How a small binder grips a bacterial acetyltransferase: a design run, change by change

The surface covered here is built around one strand of a GNAT-family acetyltransferase from Actinomycetes, flanked by two helices, a second strand and a loop. Enzymes of this family move an acetyl group from acetyl-CoA to another molecule. The binder is a 76-residue miniprotein that lays its own first strand along the target's strand and its long helix across the neighboring surface. Both the structures and the outcomes below come from a structure prediction model's scoring of the interface; nothing was measured.

Target sequence: MAERLRGHSLFWATARLETELVGFVNVLGDGGLHAILMDTCVSPRRQGLGTGTRLVDTAAQEARRRGCRWLHVDYDPPLAAFYENGCGMSPTSAALLDLGSASKAARVSHPSHGLPGTQ
Starting design: MAELFDFGKIVLKILSDGKLYIVIEGKKISDEGEESYKFIFPADGLNSEDKEILEEYEKLIEEAVDFIEENSKYII

In the starting design, Leu4, Asp6 and Gly8 of the binder paired backbone to backbone with target Arg16, Thr14 and Trp12. Binder Phe5 and Phe7 reached the target helix that carries Arg54, Leu55, Thr58 and Glu62, while Glu3 met Arg46 and Arg54. From the binder's helix, Phe67 filled a largely nonpolar patch around target Leu21, Val22, Phe24 and Cys41, and Glu63 paired with Arg16. The binder's C-terminal tail rested near Thr40. Each step below altered the best design so far and was compared with it.

The first step combined F5M, F7L and I76V, and it ranked about level with the starting design, which was kept. Met5 held Ala15, Arg54 and Leu55 but lost Thr58, and Leu7 kept all of Phe7's contacts. Val76 exchanged Thr40 and Leu79 packing for Val42 and Phe82. Probably little changed because every replacement was also nonpolar.

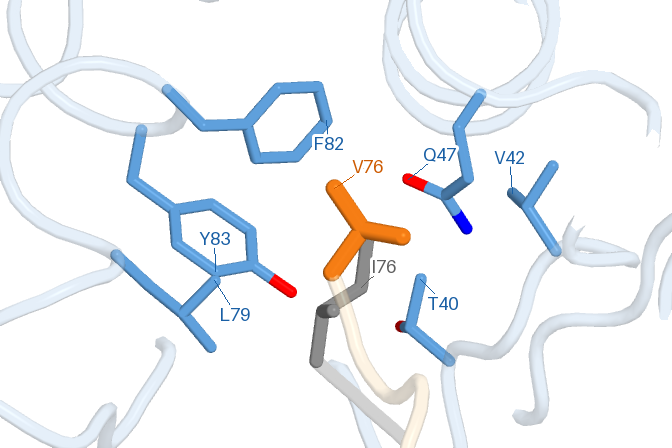
I76V in the binder, with the old side chain gray, the new one orange and target residues including Thr40, Val42, Leu79 and Phe82 blue. Only one of the repeated predictions is pictured each time, with dashes for its possible hydrogen bonds; the text follows the consensus of the predictions, so the two can differ.

The next step paired E63H with F67M. It ranked worse and was dropped. Glu63 had formed a salt bridge with target Arg16, and Phe67 had filled the patch from Leu21 to Phe24 and Cys41 to Ser43. The model gave no reliable placement for the variant, so its new contacts cannot be read. Methionine may fill that patch less well than an aromatic ring, but the two changes were not separated.

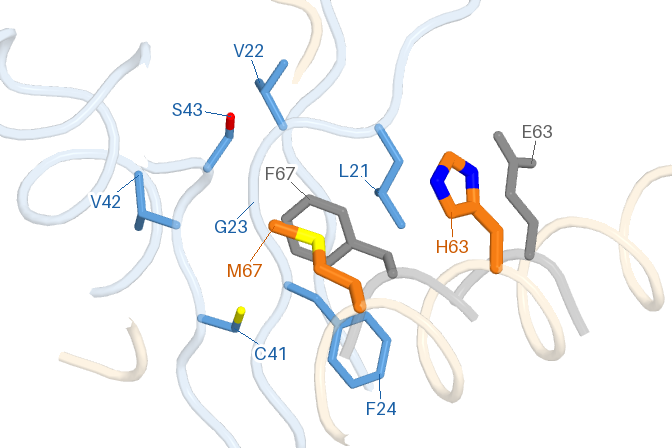
F67M and E63H in the binder, near target Leu21, Val22, Phe24 and Cys41.

E3R, F67M and I68M were then tried together, and this too ranked worse, leaving the starting design in place. Glu3 had bridged to target Arg46 and Arg54, and Ile68 had sat against Met1 and Phe24. Again the variant's pose was too uncertain to interpret. One likely cost is that Arg3 would bring positive charge towards two arginines, though the blame cannot be divided.

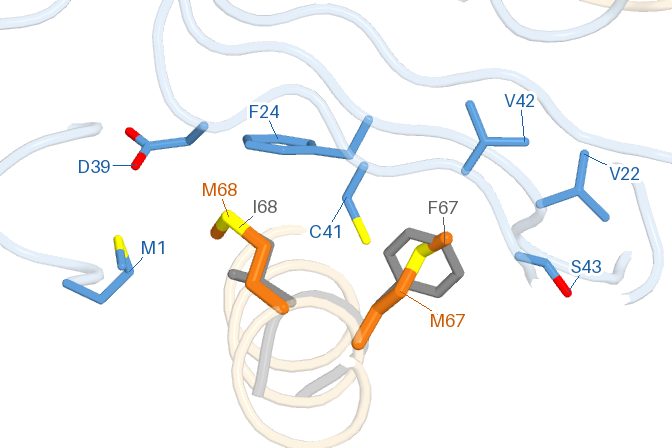
F67M and I68M in the binder, near target Met1, Val22, Phe24 and Cys41.

G8Y came next, on its own. It ranked better and became the best design so far. Gly8 had offered only its backbone pairing with target Trp12. Tyr8 kept that pairing and laid its ring against Trp12, while binder Tyr57 gained a hydrogen bond to the same tryptophan and Ala64 came into contact with it. Aromatic packing on Trp12 is the likely source of the gain.

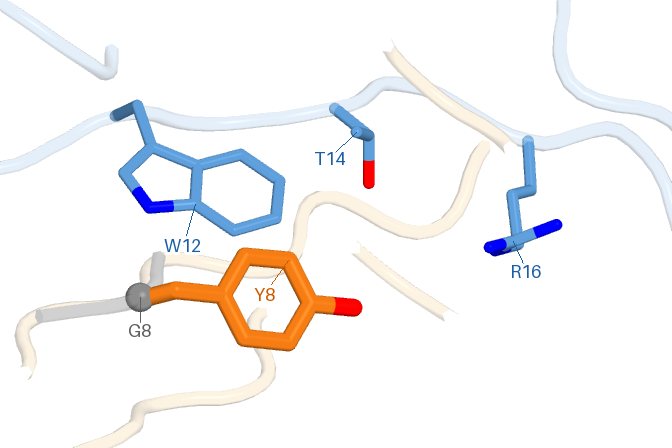
G8Y in the binder, near target Trp12, Thr14 and Arg16.

With Tyr8 carried forward, K9Q was tested and came out about even, so Lys9 stayed. The lysine side chain bonded to the backbone of target Leu10 but sat near the like charge of Arg66. Gln9 kept the bond to Leu10 and added one to Arg66. Either polar side chain seems to suit this spot.

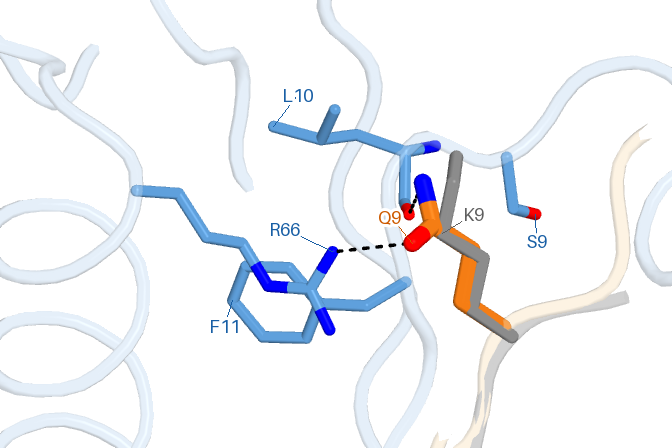
K9Q in the binder, near target Ser9, Leu10, Phe11 and Arg66.

I29Y and E63W were introduced together, and the pair ranked better, so both were carried forward. Ile29 had only grazed target Thr58, and Tyr29 made similarly slight contact, with Arg16. Trp63 gave up the salt bridge to Arg16 but lay against Thr19 and Leu21. The larger nonpolar surface of tryptophan may have helped, yet nothing here separates its effect from that of Tyr29.

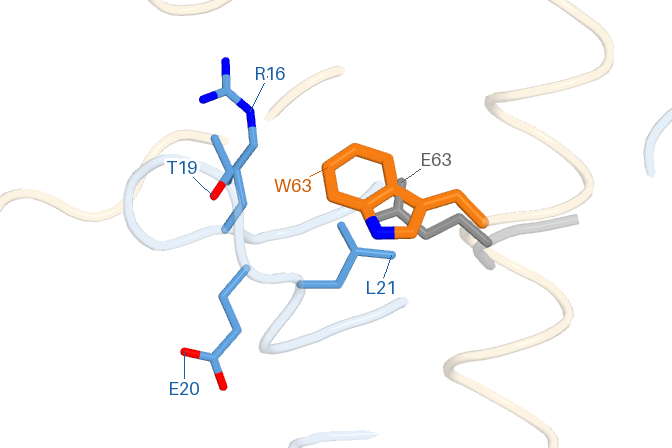
E63W in the binder, near target Arg16, Thr19, Glu20 and Leu21.

The following step joined D6A, W63E and S72V, the second of these restoring the original glutamate. It is expected to enhance affinity, and all three changes were kept. Asp6 had been bridging to target Arg16; Ala6 retained only the backbone pairing with Thr14, while Glu63 took up the salt bridge to Arg16 again. Residue 72 had no steady contact before or after. Tyr29 now rested on Thr58. Perhaps Arg16 needs just one acidic partner, but the three changes cannot be credited separately.

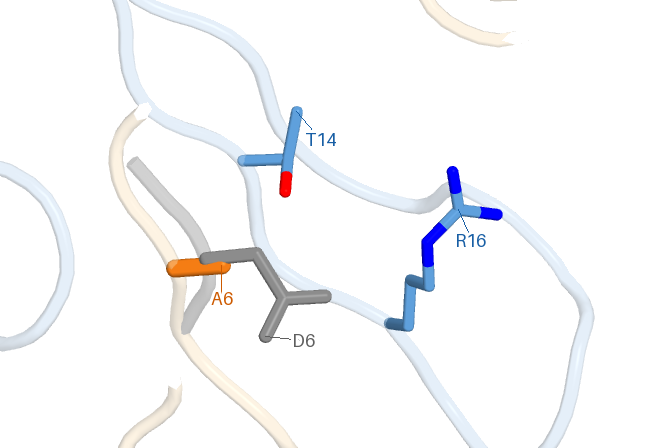
D6A in the binder, near target Thr14 and Arg16.

I61Y was tried alone and ranked far worse, so Ile61 remained. The isoleucine had nestled against target Ala2 and Trp12. Tyr61 actually touched more, adding Leu5 and Arg6 and hydrogen bonds to Arg6 and the backbone of Ala2. Meanwhile Phe5 lost Thr58, Tyr8 lost Thr14 and Lys9 lost Phe11. The bulkier side chain may have disturbed its surroundings, at a cost its own contacts do not show.

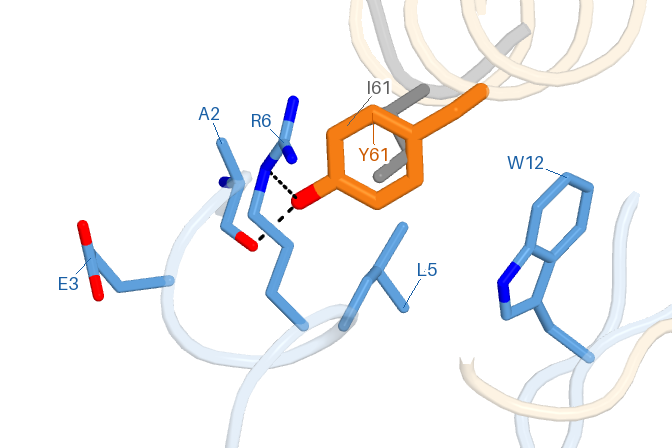
I61Y in the binder, near target Ala2, Leu5, Arg6 and Trp12.

A step with F5L, A6H and E63W was also far worse than the best design so far, which stood. Leu5 touched the same target residues as Phe5. His6 added a hydrogen bond to Arg16, and Trp63 packed against Arg16, Thr19, Glu20 and Leu21. What disappeared was the salt bridge: this time neither position 6 nor position 63 offered Arg16 an acid, which may matter, although the contacts hardly account for so large a drop.

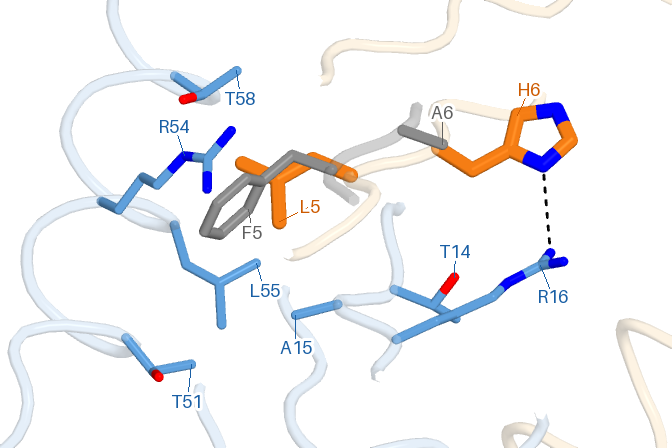
F5L and A6H in the binder, near target Thr14, Arg16, Arg54 and Leu55.

E3A, Y29F and F67P were combined next, and the result is expected to reduce affinity greatly; none was kept. The changes removed Glu3's links to target Arg46, Arg54 and Thr51 and the broad packing of Phe67, and the variant's pose could not be trusted. Proline tends to break helices, so F67P is a plausible culprit, but it was not tested alone.

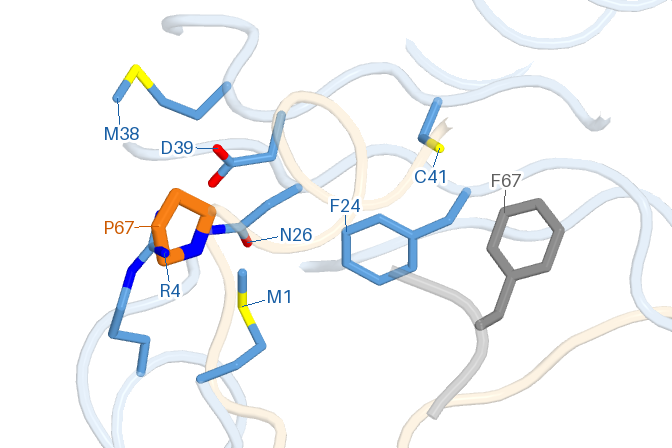
F67P in the binder, with the variant laid onto the earlier design's pose, near target Met1, Phe24, Asp39 and Cys41.

F5E, L60F and A64P, made together, ranked far worse as well and were discarded. Phe5 had packed against target Ala15, Arg54, Leu55 and Thr58, Leu60 against Trp12, and Ala64 against Trp12 and Phe24. No dependable pose emerged for the replacements. Here too a proline fell within the binder's helix, a likely though unisolated problem.

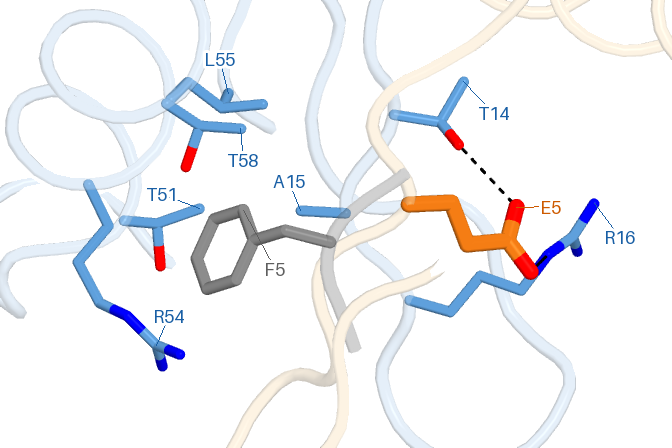
F5E in the binder, near target Ala15, Arg54, Leu55 and Thr58.

E3L, a single change, ranked worse, and Glu3 was retained. The glutamate had held salt bridges to target Arg46 and Arg54 and a hydrogen bond to Thr51. Leu3 lost them all and found only Leu17 to lean on. An uncharged side chain cannot replace those charge pairs, which probably explains the loss.

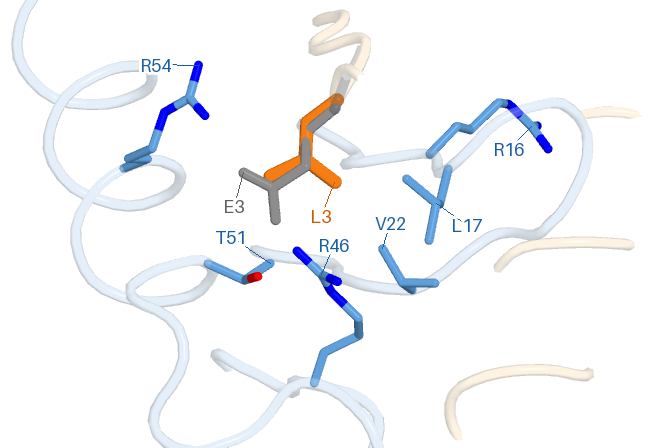
E3L in the binder, near target Leu17, Arg46, Thr51 and Arg54.

Y8G then put glycine back at position 8 and ranked about the same, so the best design so far kept its tyrosine. Gly8 lost both the packing and the backbone pairing with target Trp12, and Glu3 lost Arg46 and Thr51. In return, the backbones of Ala2 and Glu3 bonded to Arg54 and Arg16, and Leu4 met Ala15. These new contacts may have offset the losses.

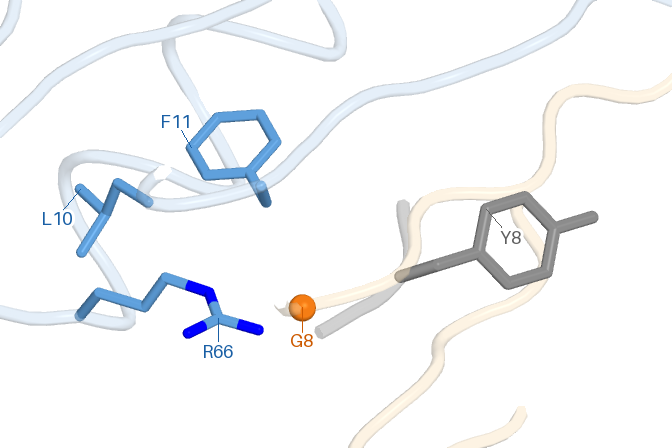
Y8G in the binder, with the old binder laid onto the new pose, near target Leu10, Phe11 and Arg66.

E25N, E63P and I68V formed the next combination, which ranked far worse and was not kept. Asn25 lost the salt bridge to target Arg66, and Pro63 lost the one to Arg16 along with most of its contact with Leu21. Val68 still met Met1 and Phe24. Two lost charge pairs probably hurt, though their shares are unknown.

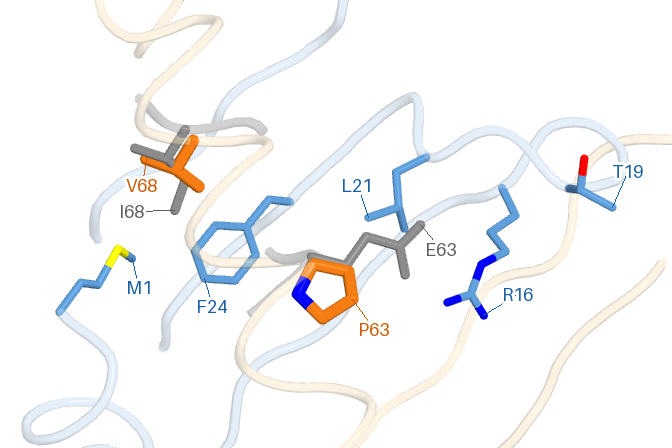
I68V and E63P in the binder, near target Met1, Arg16, Leu21 and Phe24.

In the step that brought in F5R, Y29R and Y57M, the ranking again fell far below the best design so far, which was unchanged. Arg5 lost target Ala15 and Leu55 and sat close to the like charge of Arg54. Arg29 exchanged Thr58 for a hydrogen bond to Gln61, and Met57 lost Trp12 entirely. Charge repulsion at Arg54 is one probable cost among several.

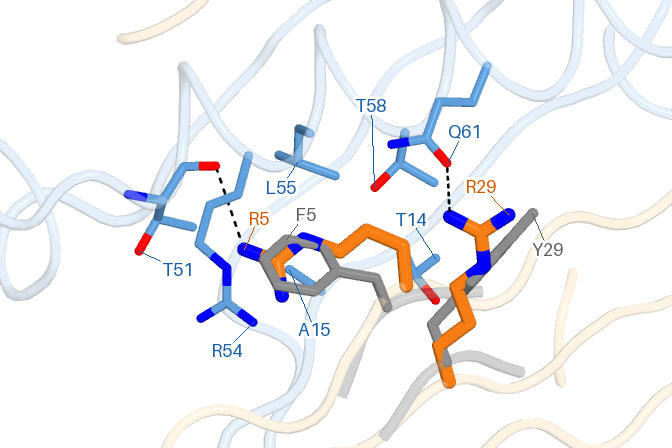
F5R and Y29R in the binder, near target Arg54, Leu55, Thr58 and Gln61.

A2W, made alone, ranked far worse, and Ala2 was kept. Alanine had lightly brushed target Arg16 and Leu17; Trp2 did little more, adding a faint touch on Glu18. Glu3, Tyr8 and Lys9 each lost a packing contact. So large a side chain seems to find no place here, though the contacts alone do not explain the size of the fall.

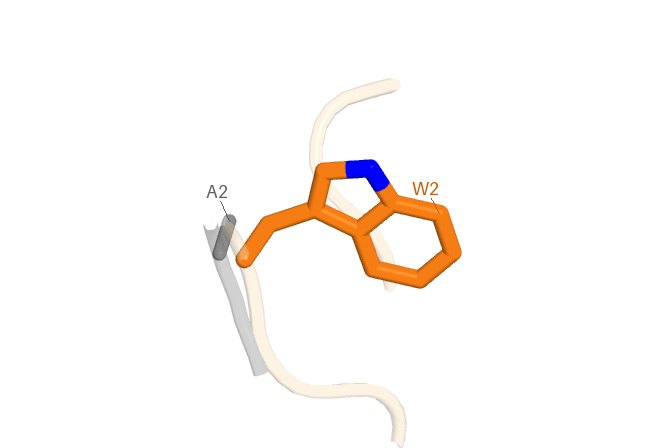
A2W in the binder, where no target residue is close enough to be drawn.

F7Y was another single change. It ranked worse, and Phe7 stayed. Tyr7 kept the contacts with target Phe11, Ala13 and Glu62 and even gained hydrogen bonds to Glu62 and Arg65, while Lys9 lost its bond to the backbone of Ser9. Perhaps the added polar group is costly beside nonpolar neighbors, but the contacts leave this unsettled.

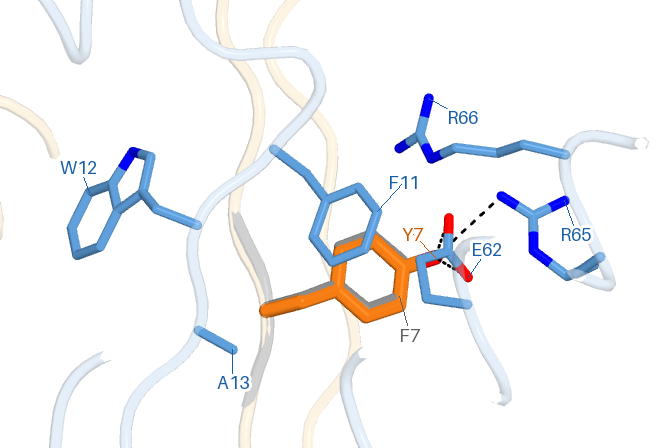
F7Y in the binder, near target Phe11, Ala13, Glu62 and Arg65.

K9F ranked far worse, and Lys9 was retained. Lysine had bonded to the backbones of target Ser9 and Leu10; Phe9 lost both bonds and rested on Phe11 and Arg66 instead. Binder Glu25 also lost its salt bridge to Arg66. A nonpolar ring cannot make the hydrogen bonds that lysine made, a likely part of the penalty.

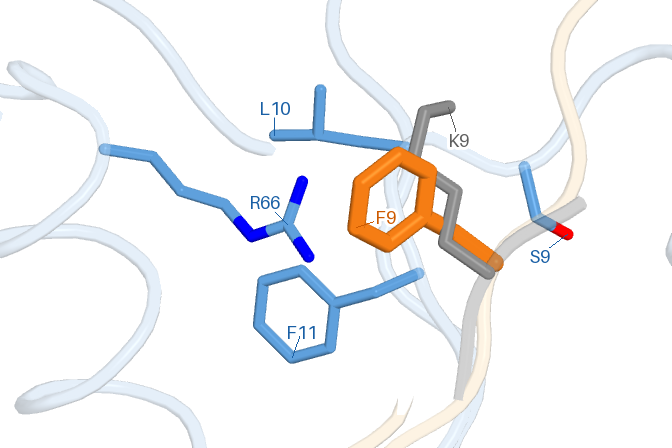
K9F in the binder, near target Ser9, Leu10, Phe11 and Arg66.

The overall best was therefore the starting design with D6A, G8Y, I29Y and S72V, and with its original Glu63. It ranked far better than the start, with a confidently predicted interface.

Best design: MAELFAFYKIVLKILSDGKLYIVIEGKKYSDEGEESYKFIFPADGLNSEDKEILEEYEKLIEEAVDFIEENVKYII

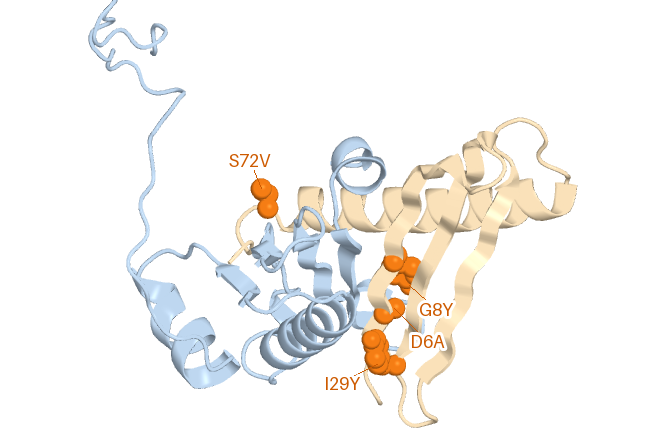
The whole final complex, with the target pale blue, the binder pale orange and the side chains that differ from the start shown as orange spheres.

For this target, the predictions favor a binder strand that pairs with the Trp12 to Arg16 strand and places a different kind of side chain at each position. Position 3 should be acidic, to meet Arg46 and Arg54: leucine alone ranked worse, and arginine and alanine appeared only in poorer combinations. Position 5 calls for a nonpolar side chain against Leu55 and Thr58; methionine was tolerated in one combination, while charged replacements came only in far worse ones. Position 7 favors phenylalanine over tyrosine, and position 9 a polar side chain, lysine or glutamine, rather than phenylalanine. Tyrosine at position 8 helped when first added, yet glycine later did about as well, so its value depends on the rest of the design. On the helix, Ile61 should not grow into tyrosine, and Phe67 looks well matched to its nonpolar patch, although its replacements were never tested alone. Arg16 seems to want an acidic partner, from position 63 or perhaps position 6. It is wise to avoid bulk at position 2 and, more tentatively, proline within the helix, since all three prolines tried there arrived in combinations that ranked far worse.